Biochemist: How does this starting minibinder sit on its target, the liver-like fatty acid-binding protein of Aethina tumida?

Target: MVTIAGKYVHEKHTNLVEYLVATGIPEELAKKADASKPEVVIDVDGKKIQLVTTFTPEHVFTSNYVDGEEVDELSGTVKDAKSTAVIKGDVLEVSSKYNDGKVGSKVYKFTDEGFTVTLTKTGAPEATLTFKRS

Starting binder: SLEKEIEEIVKELSDESFYRKLQRIIMALAKNKELIKNEKVVDLMFFLQVSILSSNVSAEEIREKFFKQLKKKREEKLPEKVFEIMLKILREED

Structural biologist: The structures and binding changes here are all computed predictions, not observations. The binder's helix 4 lies at the centre, with F46 nestled among target L29, K32, A33, F55 and H59, and D43 forming a salt bridge with target K32. The following loop hydrogen-bonds to a target strand at T62, while helix 2 rests on target loops around P26 and V78.

Biochemist: As a first step, do Q23M and M45Y push affinity up or down?

Structural biologist: Far down, the predictions say. In helix 2, residue 23 moves from target G76 to T77; in helix 4, Y45 still meets target L29. Contacts with target I25, P26 and S75 disappear elsewhere, so the bulkier tyrosine may disturb the seating, though either swap could be responsible.

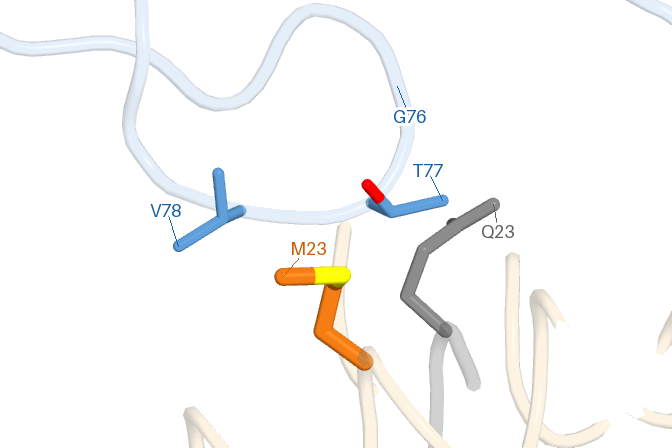
Q23M near target G76, T77 and V78, with the old side chain gray, the new one orange and target residues blue. Here and below, any dashes link polar atoms that lie close in one sampled model; the text counts only contacts that most of the models share.

Biochemist: Does the I26M, M45N variant bind less well than the starting design?

Structural biologist: Yes, it is predicted to. M26, in helix 2, keeps target P26 and also reaches L29. Binder N45 stays against that leucine, but a polar amide is probably a poorer partner for it than methionine.

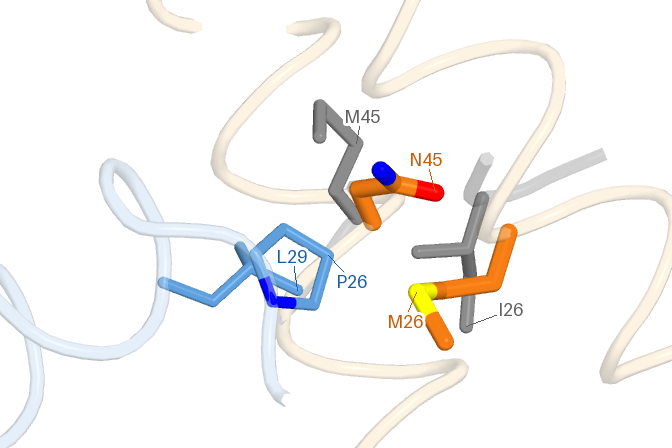
I26M and M45N beside target P26 and L29.

Biochemist: What is the expected outcome of M45F, I52W and K72R?

Structural biologist: Probably greatly diminished binding. Originally, M45 and I52 in helix 4 touch target L29 and L74, and K72 in helix 5 pairs with target E58. The variant has no reliable placement, so crowding by the new aromatic rings is only a guess.

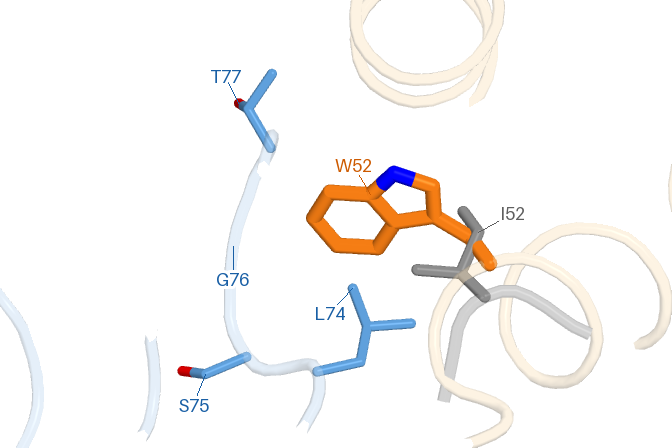
I52W with target L74, S75, G76 and T77.

Biochemist: I'd welcome your opinion on which way Q23H and V42I move affinity.

Structural biologist: Up, by prediction. H23 lies against target T77 and V78, where glutamine meets G76. In helix 4, isoleucine's extra carbon turns a glancing approach to target E28 into real packing. Either gain might outweigh binder Y19 losing target V78. This becomes the best design so far, and both swaps carry forward.

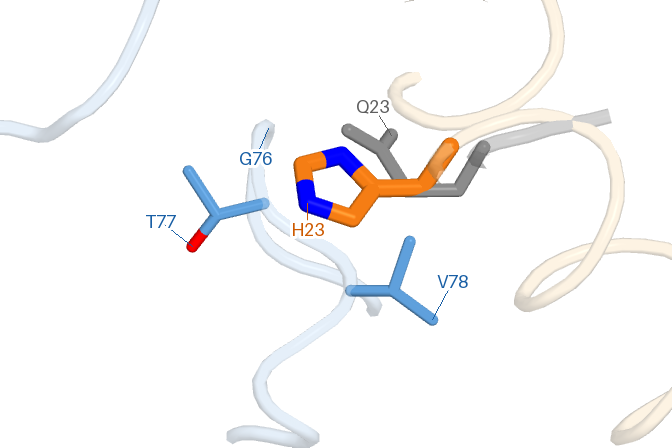
Q23H beside target G76, T77 and V78.

Biochemist: With V50N, S54N and S55T added, does it bind less well?

Structural biologist: Yes, much less well in the model. In helix 4, residue 50 retains target H59 but loses V60 and F61. In the binder's loop, residue 54 switches its hydrogen bond from the backbone of target T62 to that of V60. T55 still bonds to target T62, but no longer backbone to backbone, suggesting a disrupted strand pairing.

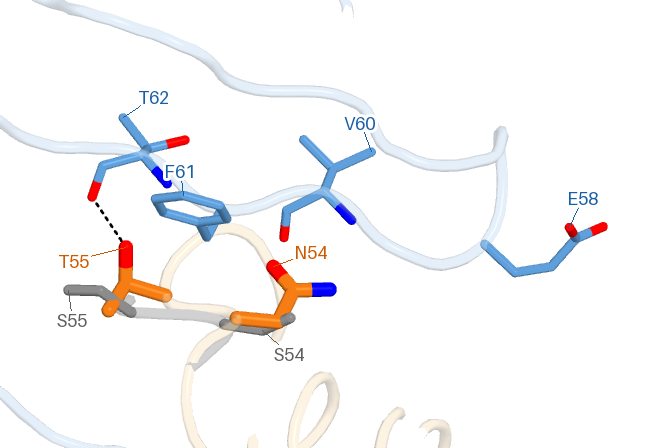
S55T and S54N near target V60, F61 and T62, with the old binder laid onto the new pose.

Biochemist: What should we expect from I52P, L53I and K72R?

Structural biologist: Much weaker predicted binding, with a shifted pose. Binder residue 52 leaves target G76 and V78 for L20, A33, F55 and F61. Residue 53 loses its hold on target F61, and residue 72 its salt bridge to target E58. Proline lacks a backbone hydrogen-bond donor and may distort the end of helix 4.

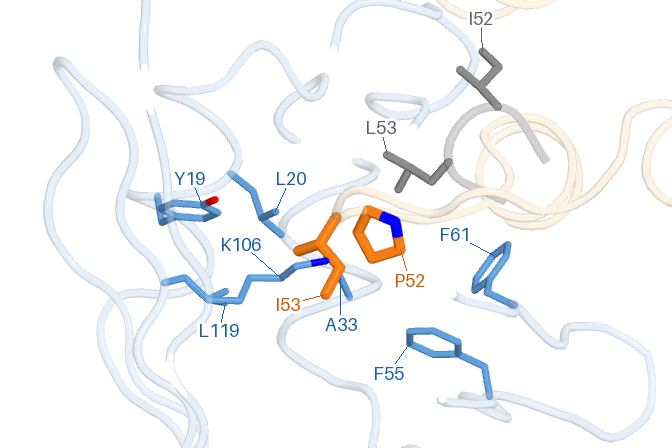
I52P and L53I near target L20, A33, F55 and F61, with the old binder laid onto the new pose.

Biochemist: Do V50N, S55T and S58P raise or lower affinity?

Structural biologist: They raise the computed affinity. N50 keeps target H59, V60 and F61 and adds F55. T55 pairs its backbone with target N64 as well as T62, and touches S63, Y65 and E73; binder N56 also bonds to target N64. P58 has no lasting contact but might stiffen the binder's loop. All three swaps join the best design so far. The earlier step containing V50N and S55T differs only in having S54N instead of S58P, so keeping serine, adding proline, or both seem to matter.

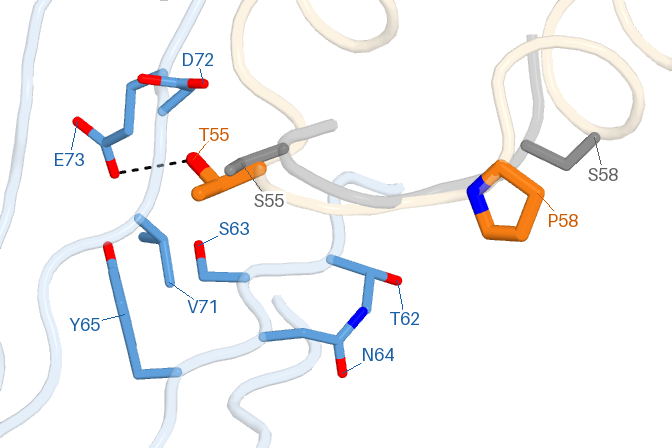
S55T and S58P with target T62, S63, N64, Y65 and E73.

Biochemist: Does adding D15I, I42Y and M45I leave it binding less well?

Structural biologist: Yes, far less well, as modelled. Beforehand, D15 in helix 2 grazes target L74, while I42 and M45 meet target E28 and L29. Afterwards no trustworthy pose emerges, so contacts cannot identify the cause, although M45 is again among the residues replaced.

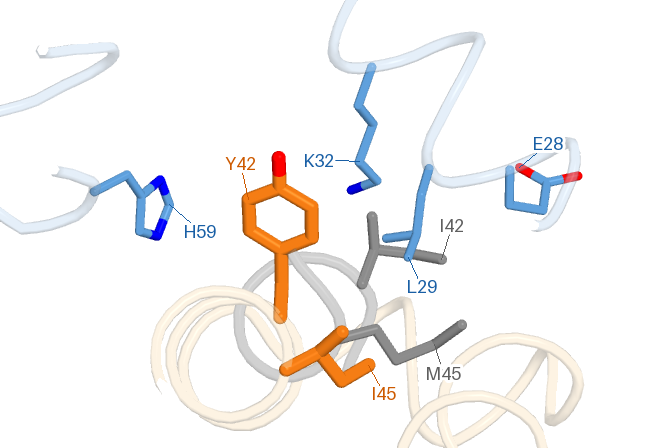
I42Y and M45I with target E28, L29, K32 and H59.

Biochemist: What is the likely outcome of H23D, I26V and L53M?

Structural biologist: Binding is expected to stay about the same. Residue 23 trades target V78 for G76, V26 holds on to target P26, and M53 only brushes target F61, which leucine rests against. These positions appear to have some latitude, but the swaps are not kept.

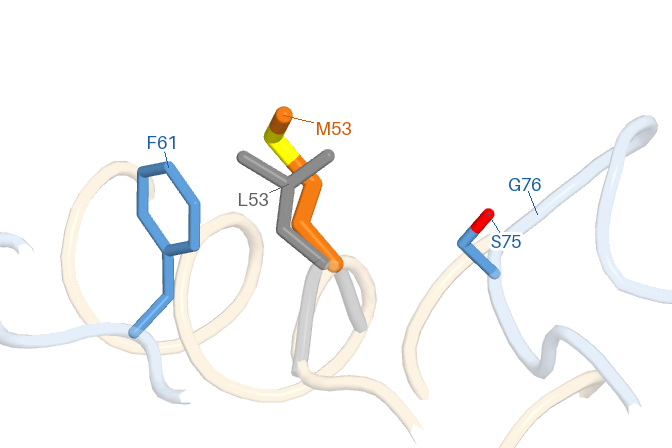
L53M near target F61, S75 and G76.

Biochemist: Would I36L, S54N and F67I send affinity up or down?

Structural biologist: Sharply down, in the prediction. L36 in helix 3 still meets target E28, and residue 67 in helix 5 has no stable target contact either way. N54 bonds to the backbone of target V60 as well as T62, while binder D43 loses its backbone bond to target H59. The larger residue at 54 may unsettle the fit, though F67I could also affect the binder's fold.

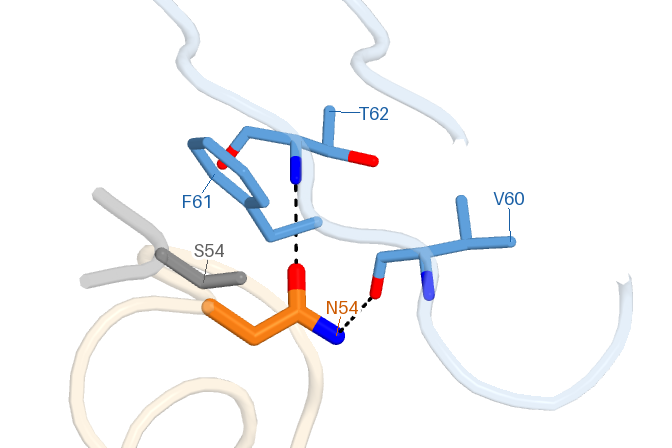
S54N beside target V60, F61 and T62.

Biochemist: Does the Y19F, F46Y, I52Q variant bind less well than the best design so far?

Structural biologist: Yes, its predicted binding is weaker. F19 in helix 2 keeps target L74, Y46 keeps phenylalanine's partners, and Q52 stays on target S75 while gaining a bond to the G76 backbone. Binder D43 and N50 lose packing against target H59, although D43 gains a hydrogen bond there. The contacts give no clear explanation; burying tyrosine's hydroxyl at 46 is one possible cost.

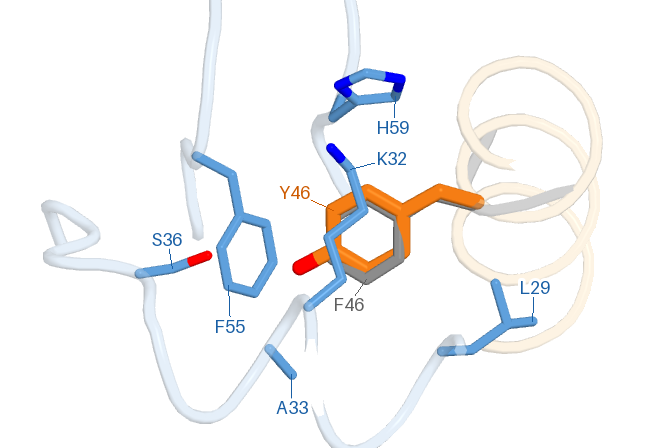
F46Y among target L29, K32, A33, F55 and H59.

Biochemist: What outcome is expected for H23M and N50Y?

Structural biologist: Probably diminished binding. Residue 23 exchanges target V78 for G76. Y50 touches target F55 and F61 but gives up H59 and V60, suggesting that a large ring fits along this strand less well than compact asparagine.

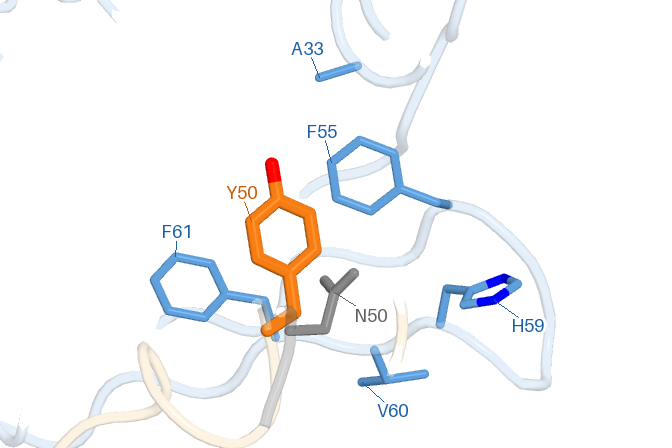
N50Y with target F55, H59, V60 and F61.

Biochemist: In which direction do R20N and Q69D push affinity?

Structural biologist: Neither, it seems from the predictions. Residue 20 in helix 2 skims target V78 before and after, and residue 69 in helix 5 loses only a faint contact with target E58. Both look peripheral, and neither swap is retained.

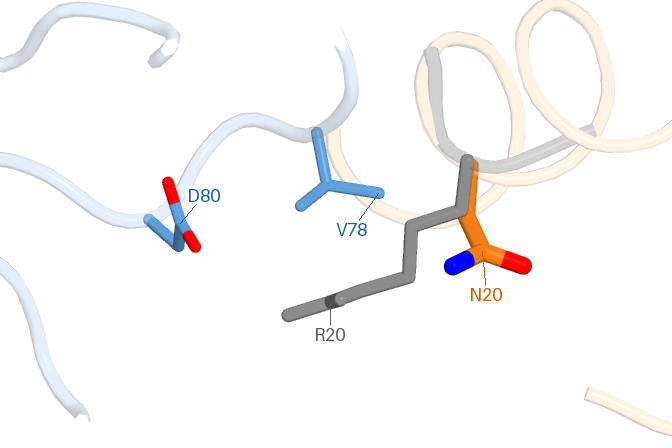
R20N near target V78 and D80.

Biochemist: Is binding weaker with Y19M, H23L and F46S?

Structural biologist: Yes, the modelled binding is weaker. M19 keeps target L74, but residue 23 leaves target V78 and hardly reaches T77. Of phenylalanine's target partners, S46 retains only K32, and binder D43 loses its salt bridge to that lysine. Small, polar serine presumably leaves this largely hydrophobic site underfilled.

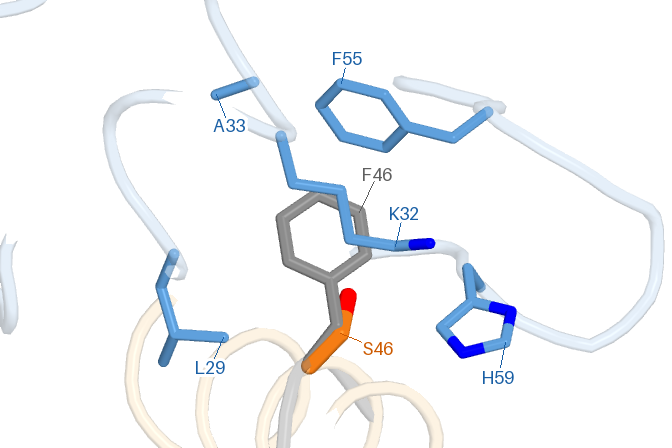
F46S among target L29, K32, A33, F55 and H59.

Biochemist: What do you expect of E16K, R20S and K73R?

Structural biologist: Probably unchanged binding, by computation. In helix 2, K16 turns a like-charge encounter with target D80 into a salt bridge, and S20 loses a marginal touch on target V78. R73 in helix 5 preserves the salt bridge to target E58. The new charge pair may add little because water competes for it. These swaps are left behind.

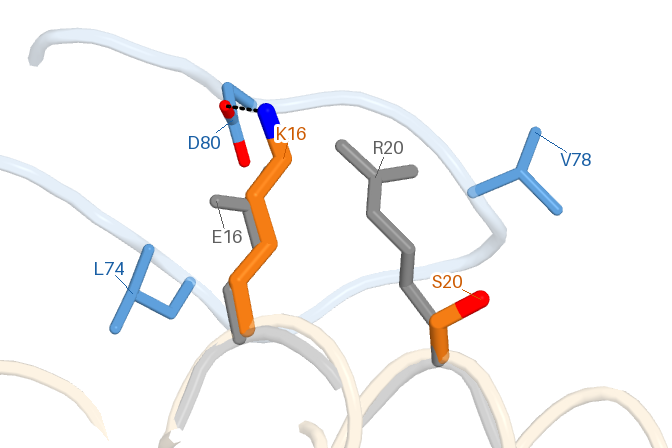
E16K and R20S near target L74, V78 and D80.

Biochemist: Do N50L and S54Q take affinity up or down?

Structural biologist: A long way down, as predicted, and the binder repositions. L50 loses target V60, while Q54 bonds to the backbone of target V60 instead of T62. Binder F47 and S51 gain contacts with target H59, but helix 2 loses packing on target L74 and V78. Once more, a longer side chain at 54 may pull the loop out of alignment.

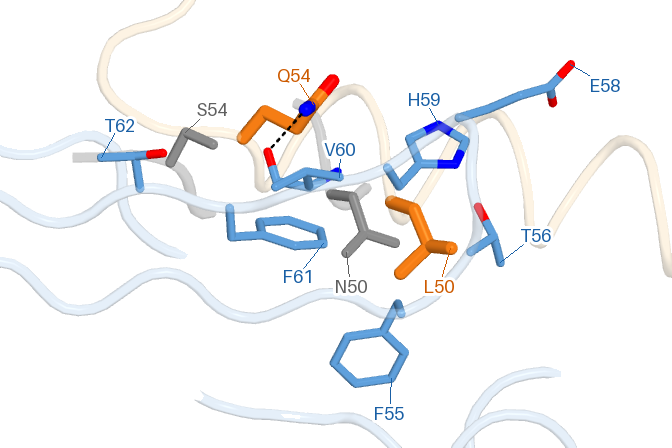
N50L and S54Q with target F55, H59, V60, F61 and T62.

Biochemist: Which design comes out best overall?

Structural biologist: The one carrying Q23H, V42I, V50N, S55T and S58P. It is predicted to bind better than the start, with a confidently modelled interface.

Its sequence: SLEKEIEEIVKELSDESFYRKLHRIIMALAKNKELIKNEKVIDLMFFLQNSILSTNVPAEEIREKFFKQLKKKREEKLPEKVFEIMLKILREED

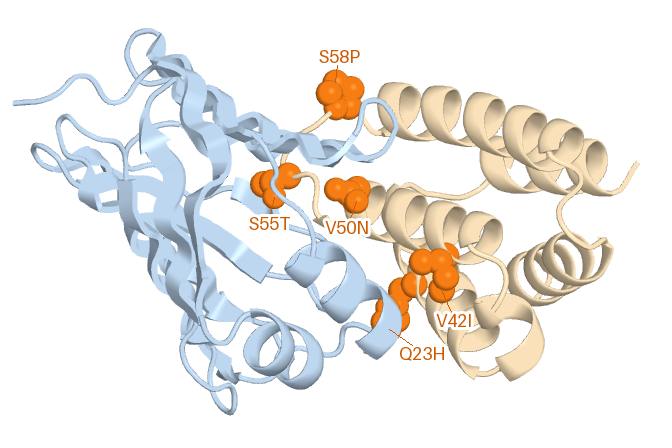
The final complex, with the target pale blue, the binder pale orange and side chains that differ from the start as orange spheres.

Biochemist: So what does this target want from a binder?

Structural biologist: The swaps come in groups, so individual preferences are inferences. In helix 4, the predictions favor phenylalanine at 46 between the target's helix and strands, flexible, nonpolar methionine at 45 against target L29, and an acidic residue at 43 facing target K32. They also favor isoleucine at 42 and compact asparagine at 50.

The binder's loop does best paired with the backbone of target T62 and N64, with small serine at 54, threonine at 55 and perhaps proline at 58. Histidine at 23 suits the target loop around V78, though aspartate is tolerated in one combination, and binder positions 16, 20 and 69 seem forgiving.

The predictions argue against replacing M45 or F46, enlarging S54, putting tyrosine at 50, or placing proline or tryptophan at 52.